The target, ribosomal protein L7/L12 from Streptomyces (possibly a single domain of it), offers a site where helices meet the edge of a strand. Greasy side chains lie beside charged ones and exposed backbone, so a binder must cover nonpolar surface without stranding polar groups. The binder here is a nanobody. All structures and binding outcomes below are predictions, with no measurement behind them.

Target: MAEPVTYAVLICDDEPYAALLTQVGGRSLDVVRVVRRLTGLSLSYSKLLVSRAPVIVLDGLPRDMAEAAVSDLVAAGAEAEVRAGSWTGLPASGDSLG

Starting nanobody: QVQLVESGGGVVQPGRSLRLSCAASGSTSNTGIVGWYRQAPGKQRELVASIIIHDGELNYADSVKGRFTISRDNSKNTMYLQMNSLKPEDTAVYYCYAIILLTDSRGRLVAYAYWGQGTQVTVSS

The predicted pose of the binder on its target:
Amino acid sequence: MAEPVTYAVLICDDEPYAALLTQVGGRSLDVVRVVRRLTGLSLSYSKLLVSRAPVIVLDGLPRDMAEAAVSDLVAAGAEAEVRAGSWTGLPASGDSLG
Amino acid sequence: QVQLVESGGGVVQPGRSLRLSCAASGSTSNTGIVGWYRQAPGKQRELVASIIIHDGELNYADSVKGRFTISRDNSKNTMYLQMNSLKPEDTAVYYCYAIILLTDSRGRLVAYAYWGQGTQVTVSS
Repeated sequence: MAEPVTYAVLICDDEPYAALLTQVGGRSLDVVRVVRRLTGLSLSYSKLLVSRAPVIVLDGLPRDMAEAAVSDLVAAGAEAEVRAGSWTGLPASGDSLG
Repeated sequence: QVQLVESGGGVVQPGRSLRLSCAASGSTSNTGIVGWYRQAPGKQRELVASIIIHDGELNYADSVKGRFTISRDNSKNTMYLQMNSLKPEDTAVYYCYAIILLTDSRGRLVAYAYWGQGTQVTVSS
């Protein structure tokens, strides 16, 4: 007779966060390059994602990584902000994706 | 949904080797990056190694270049980190991760980071 093993899935006790790109700004190619570096997407998918702003460009991040991603986007001339995210594509306890 | 499970961590003496594995389950079809981060006590999480899937580009932290090798076995949906010439400063929890492009419920594209639970590597005499 075996008991199931249940694990709480937490990354370093952090709540998940996302990097929201709100406005591309005047240096769109620099912003596309940042998105490509952050995500590993092809150039064409990175341009597509940036063109959808306001858009969440990367989700499922620890807070420090979401802050770093936003900082990189802003340094490239965009407006961006950290938002609540989702750790595994499932809602956190009591939260929804969003 | 994607789940990542690390294995292969342990306690070893300086100069020895370990091989970490990261097995992925679930839908991984549009993967952008796979790789490893590590976090030592009291330090920020740092990138150790990564593979950009669409062109195979490898990236390594300077502190591990020449000692660590990242690789994939696509047939087993598994990524590896071969760690040679281990040093006490390599002591950390090692996390595999994957950046995967998904379509959200509104049809928008979202790049998502999935993380494993971590595996402890301790290098001490």

Residues are numbered sequentially along each chain, not by an antibody scheme. Mutations are always in the binder, and each mutant is built from and compared with the reference, the best design so far.

## Mutant 1: G107Y, V110F, Y114D

With G107Y, V110F and Y114D in CDR3, predicted binding is weakened relative to the reference. Tyr107 forms a backbone hydrogen bond with target Arg52, but Phe110 loses valine's light contact with target Ile56 and Asp59, and Asp114 loses tyrosine's packing against target Thr88. No single mutation can be blamed.

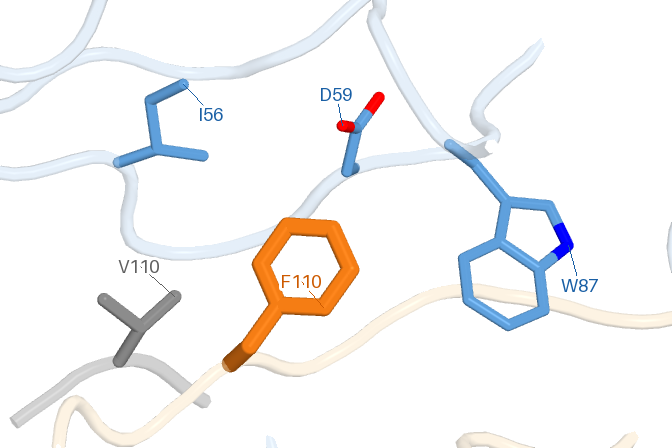
V110F near target Ile56, Asp59 and Trp87, with the old side chain in gray, the new one in orange and target residues in blue. Here and below, any dashes link polar atoms that lie close in one sampled model; only those that persist from model to model count as bonds in the text.

## Mutant 2: Y114S

The binder with Y114S is predicted to underperform the reference. Serine no longer reaches target Thr88, the binder repositions, and its Tyr112 leaves target Gly89. Both small polar replacements for Tyr114 lose Thr88, suggesting that the ring provides useful coverage.

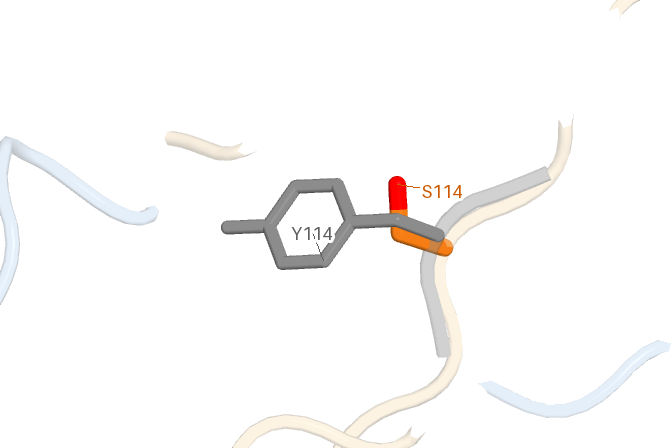
Y114S, with the old binder superposed on the new pose and no target residue close enough to draw.

## Mutant 3: G32A

Due to G32A in CDR1, the modelled interaction is reinforced. Glycine only grazes target Thr39 and Gly40, whereas alanine rests against Gly40, whose lack of a side chain plausibly leaves room for a methyl group. The binder resettles, bringing its Ile52 onto Gly40 too, although its Tyr112 and Trp115 lose target Gly89 and Ile11, respectively. G32A is carried forward.

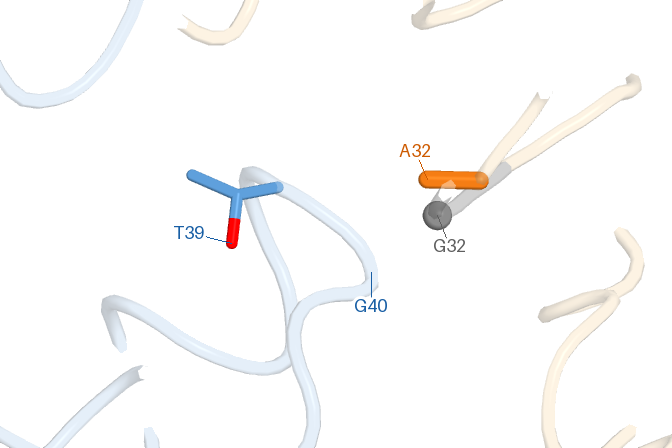
G32A beside target Thr39 and Gly40.

## Mutant 4: A111P

Taken alone, the A111P mutant is expected to bind more tightly than the reference. Proline keeps alanine's contact with target Thr39 and its backbone hydrogen bond to target Asp59, while adding target Leu49 and Val57. The compact ring probably fills a hydrophobic recess and may also stiffen CDR3. A111P joins G32A in the reference.

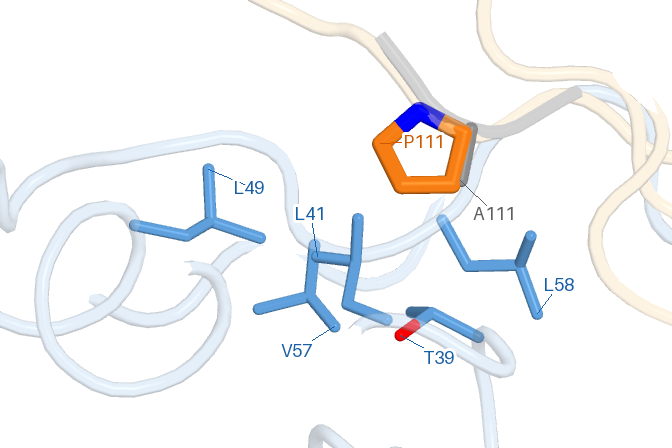
A111P among target Thr39, Leu41, Leu49, Val57 and Leu58.

## Mutant 5: H54Y

The model suggests that H54Y in CDR2 leaves affinity where it was. Tyrosine keeps the contact with target Ser42 and adds Leu41, but trades a hydrogen bond to the target's Gly40 backbone for one to its Arg36. The exchange appears even, and His54 stays.

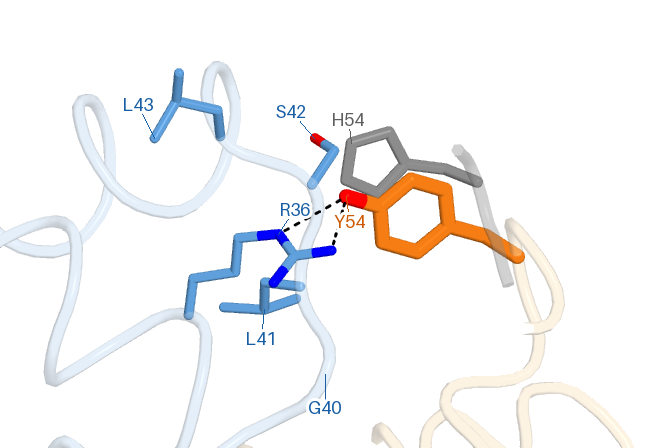
H54Y near target Arg36, Gly40, Leu41 and Ser42.

## Mutant 6: S29D

With S29D in CDR1, predicted binding is essentially unchanged. Neither serine nor aspartate holds a lasting contact with the target, so the new charge has no evident partner. Binder Leu109 slips off target Tyr45 without apparent cost, and the reference stands.

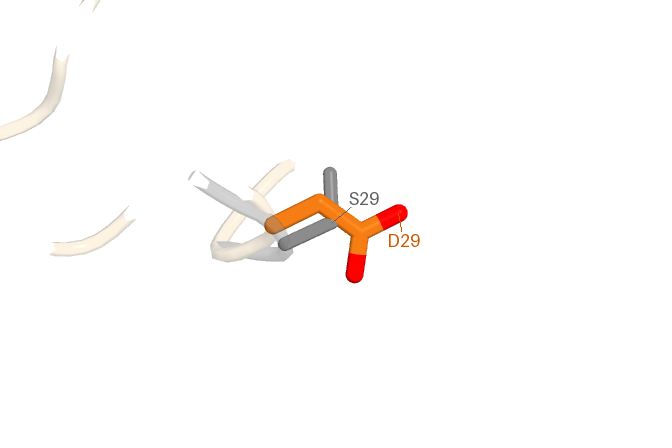
S29D, with the old binder superposed on the new pose and no target residue within drawing range.

## Mutant 7: P111Y

The binder with P111Y is predicted to fall far short of the reference. Tyrosine retains the backbone bond to target Asp59 and exchanges target Val57 for Leu41 and Leu58. Its neighbors suffer: binder Leu101 loses target Leu41, Leu109 loses target Tyr45, and Tyr112 loses its hydrogen bond to the target's Ser86 backbone. The aromatic ring is probably too large for the recess.

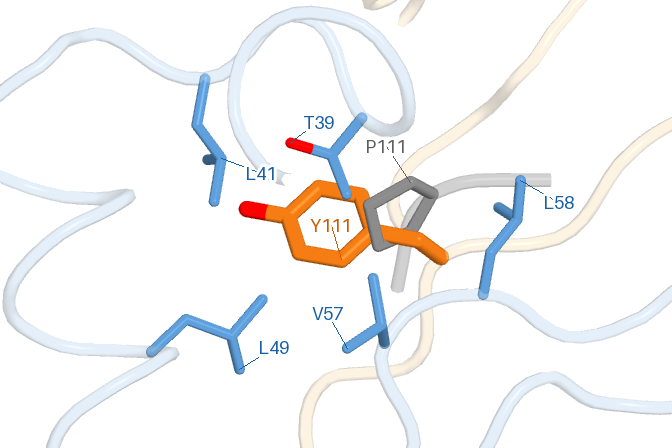
P111Y among target Thr39, Leu41, Leu49, Val57 and Leu58.

## Mutant 8: I52V, R106Y, Y112R

Under I52V, R106Y and Y112R, the modelled interaction is undisturbed overall. Val52 still meets target Gly40, while Tyr106 forfeits arginine's salt bridge to target Asp95. Arg112 gives up target Ser86 but forms a salt bridge with target Asp59. Gains and losses may cancel, and none of the mutations is retained.

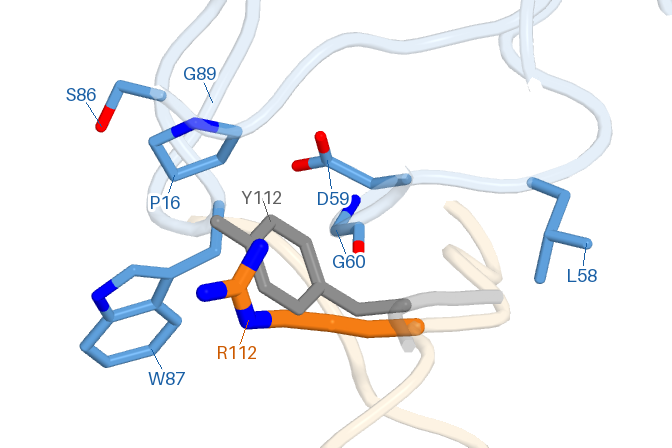
Y112R near target Asp59, Gly60, Ser86 and Trp87.

## Mutant 9: I99P

On its own, I99P in CDR3 is expected to make binding far weaker. Isoleucine spans target Thr39 and Leu58, whereas proline reaches only Thr39. The binder shifts, its Ile33 leaves target Thr39 and Gly40, and its His54 loses a hydrogen bond to Gly40. Proline, shorter and lacking a backbone NH, may both underfill the site and distort the base of the loop.

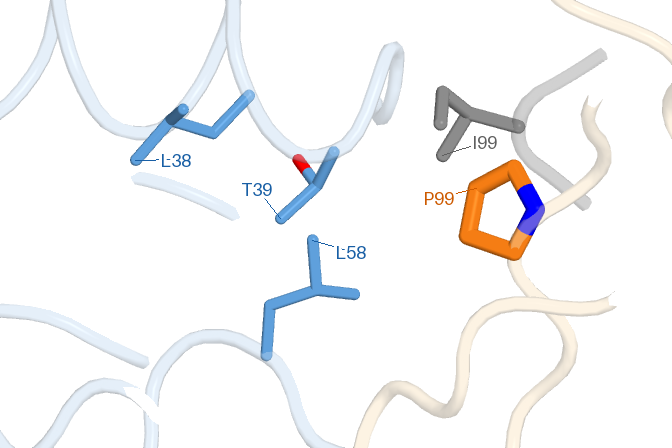
I99P beside target Leu38, Thr39 and Leu58.

## Mutant 10: I33F

The model suggests that I33F in CDR1 lowers affinity. Phenylalanine keeps target Gly40 but loses Thr39, and binder Ala32 comes away from Gly40. Binder Leu109 and Tyr112 also lose their hold on target Tyr45 and the Ser86 backbone, respectively. A broad, rigid ring seems to fit poorly here.

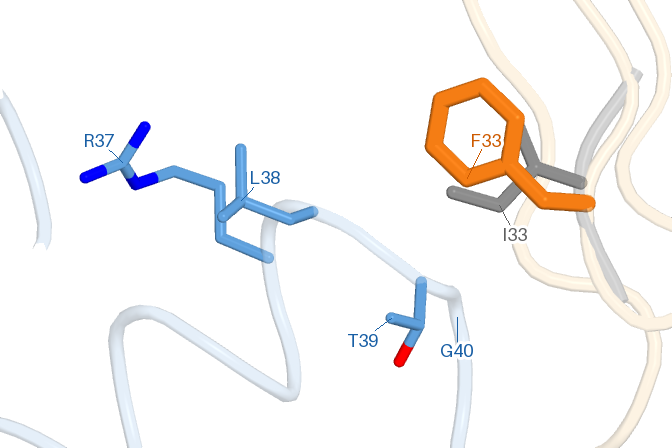
I33F beside target Arg37, Leu38, Thr39 and Gly40.

## Mutant 11: P111V

With P111V, predicted binding is about level with the reference. Valine preserves target Thr39 and the Asp59 backbone bond, and touches target Leu58 in place of Leu49 and Val57. Compact nonpolar bulk therefore seems to matter more than the ring itself. Pro111 stays.

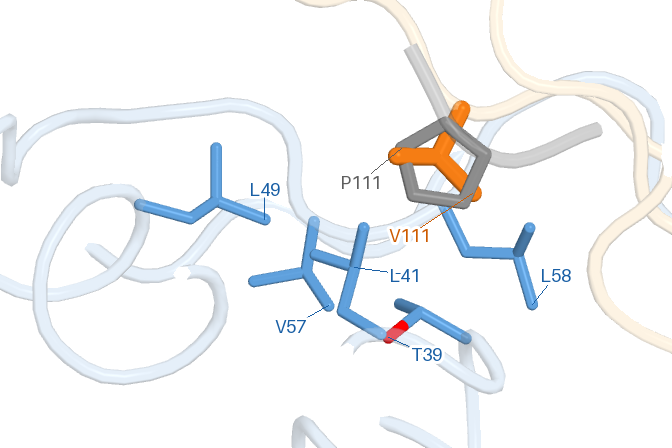
P111V among target Thr39, Leu41, Leu49, Val57 and Leu58.

## Mutant 12: R106M

The binder with R106M is predicted to match the reference, which is kept. Methionine abandons the salt bridge to target Asp95 and finds no new partner. That ion pair evidently contributes little, perhaps because water competes for both charges.

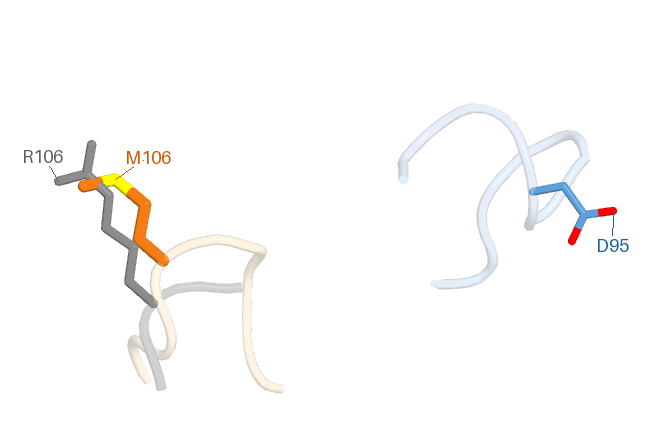
R106M near target Asp95.

## Mutant 13: A32N, R108E, Y112K

Under A32N, R108E and Y112K, the modelled interaction is neither reinforced nor undermined. Asn32 adds a hydrogen bond to the target's Thr39 backbone, and Glu108 turns a like-charge encounter with target Arg52 into a salt bridge. Lys112 keeps target Asp59 and Gly60 but loses Ser86, which may offset those gains. The reference is unchanged.

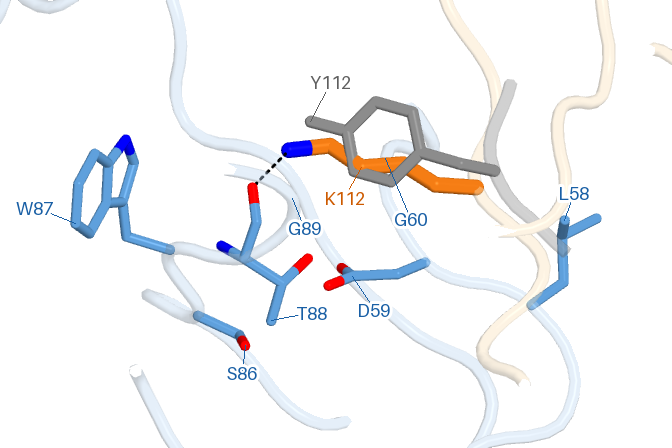
Y112K near target Asp59, Gly60, Ser86 and Trp87.

## Mutant 14: I52H, I99P, R106H

Taken together, I52H, I99P and R106H are expected to bind far less tightly than the reference. His52 gains a hydrogen bond to the target's Arg36 backbone, His106 loses target Asp95, and Pro99 again misses target Leu58 as the binder moves. I99P is the likeliest cause, since it produces a large predicted loss alone.

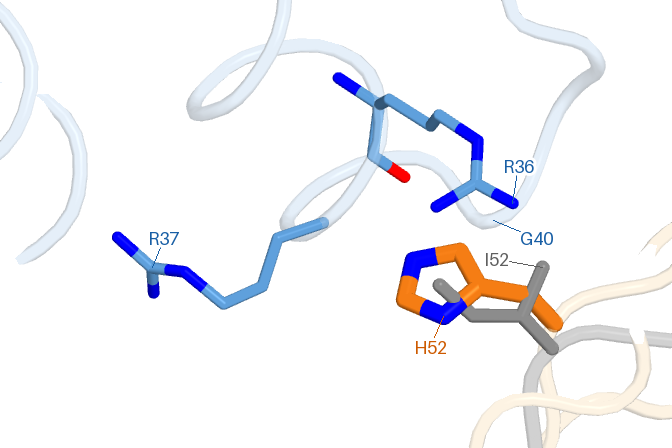
I52H near target Arg36, Arg37 and Gly40.

## Mutant 15: I99K, L109M, P111M

The model suggests that I99K, L109M and P111M leave affinity lower than before. Lys99 keeps target Leu58 but swaps Thr39 for a hydrogen bond to the Leu38 backbone. Met109 moves from target Tyr45 to Leu48 and Leu49, and Met111 from target Leu49 and Val57 to Leu41 and Leu58. The binder reorients, possibly to accommodate a charge and longer side chains in a nonpolar area, but the effects cannot be separated.

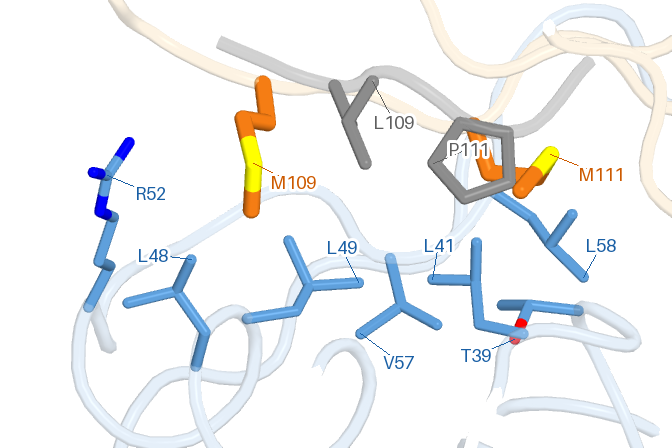
P111M and L109M near target Thr39, Leu41, Leu48, Leu49 and Leu58.

## Mutant 16: L102M, P111M, Y112I

With L102M, P111M and Y112I, predicted binding is greatly weakened. Met102 and Ile112 both meet target Trp87, but position 112 surrenders target Asp59, Gly60 and Ser86. With Met111 present, binder Leu101 and Leu109 lose target Leu41 and Tyr45, as they do with Tyr111. Crowding at 111 and lost contacts at 112 may both contribute.

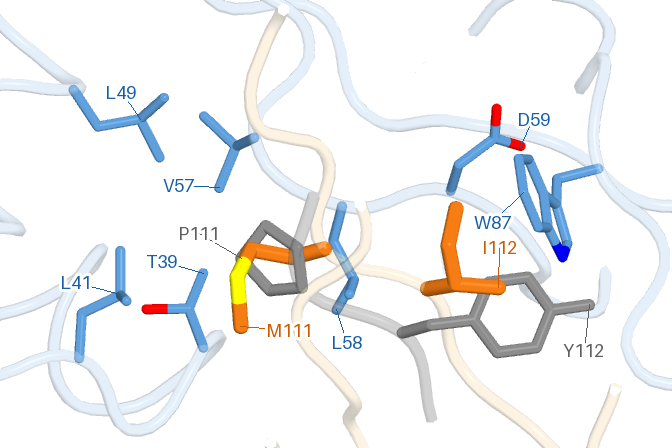
P111M and Y112I near target Leu41, Leu58, Asp59 and Trp87.

## Mutant 17: R106H

The binder with R106H is predicted to perform about as well as the reference and is not adopted. Histidine, like methionine, loses target Asp95 without penalty. This makes R106H an unlikely source of the loss in mutant 14.

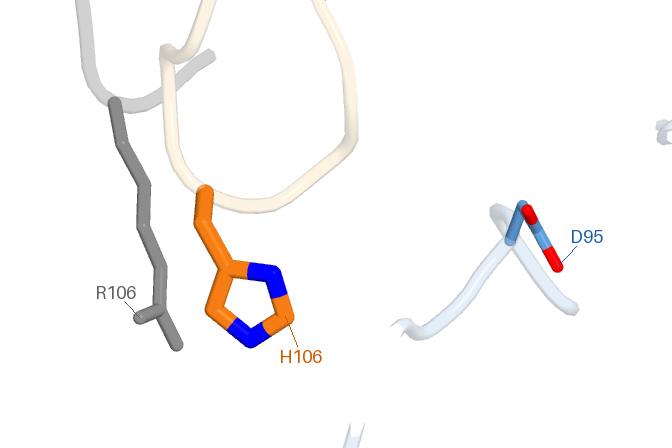
R106H near target Asp95.

## Mutant 18: A113M

With A113M in CDR3, the modelled interaction keeps roughly its strength. Methionine retains the backbone bond to target Asp59 and reaches target Leu61 and Met65 instead of Gly60. The binder adjusts, however, and its Tyr112 and Trp115 lose hydrogen bonds to the target's Ser86 and Gly60 backbones. Added packing appears to be paid for in polar contacts, and Ala113 stays.

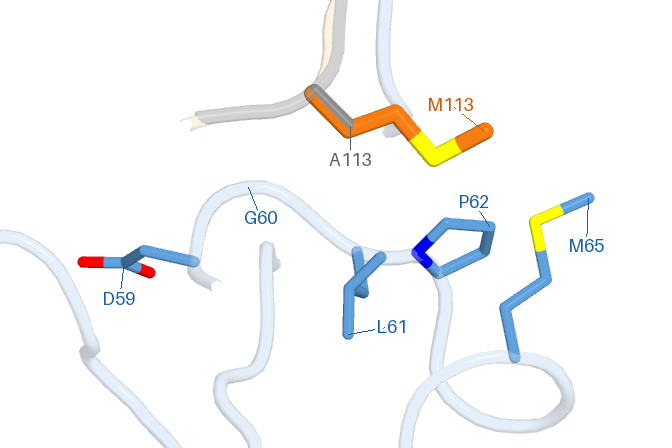
A113M near target Asp59, Gly60, Leu61 and Met65, with the old binder superposed on the new pose.

## Mutant 19: I33Q, R106Y, L109P

Taken together, I33Q, R106Y and L109P are expected to bind more tightly than the reference. Gln33 replaces packing against target Thr39 and Gly40 with a hydrogen bond to the Leu38 backbone. Pro109 keeps target Tyr45, which binder Leu101 now also touches, while Tyr106 loses target Asp95. Given the tolerance of position 106, the new bond or a stiffer CDR3 may explain the gain, but neither is isolated. All three are carried forward.

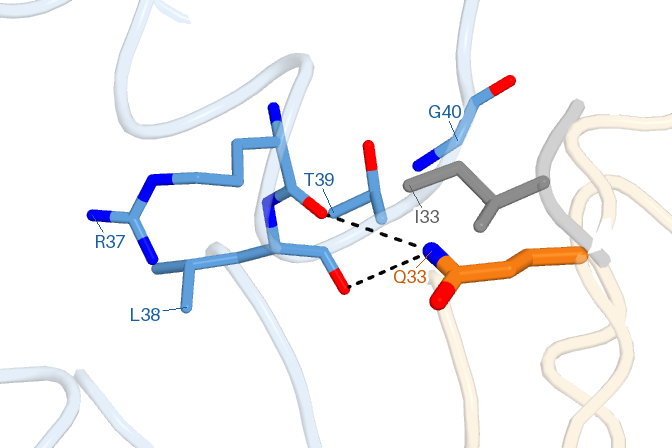
I33Q beside target Arg37, Leu38, Thr39 and Gly40.

## Final design and site preferences

Mutant 19 is the best design overall. It carries G32A, I33Q, R106Y, L109P and A111P, has a confidently modelled interface, and is predicted to bind far better than the starting nanobody.

Final nanobody: QVQLVESGGGVVQPGRSLRLSCAASGSTSNTAQVGWYRQAPGKQRELVASIIIHDGELNYADSVKGRFTISRDNSKNTMYLQMNSLKPEDTAVYYCYAIILLTDSYGRPVPYAYWGQGTQVTVSS

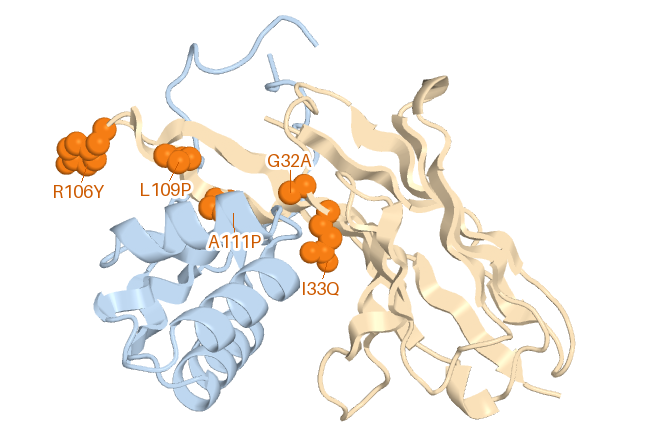
The final complex, with the target in pale blue, the binder in pale orange and side chains that differ from the start as orange spheres.

The predictions favor a closely fitted nonpolar center beside backbone pairing. Binder positions 111 and 113 hydrogen-bond to the backbone of target Asp59, with compact proline or valine at 111. Ile99 covers target Thr39 and Leu58, and Leu101 and Pro109 cover target Tyr45. In CDR1, alanine at 32 suits target Gly40, and glutamine at 33 can reach the target's Leu38 backbone.

At the margins, the predictions favor keeping Tyr114 and a residue at 112 that still contacts target Asp59 and Gly60. Framework Tyr37, Arg45 and Trp115, never varied, cover target Pro62 and Met65, with binder Arg45 also pairing with target Asp64. The salt bridge from position 106 appears dispensable. The predictions disfavor proline at 99, aromatic bulk at 33 or 111, small polar residues at 114 and, less certainly, methionine at 111.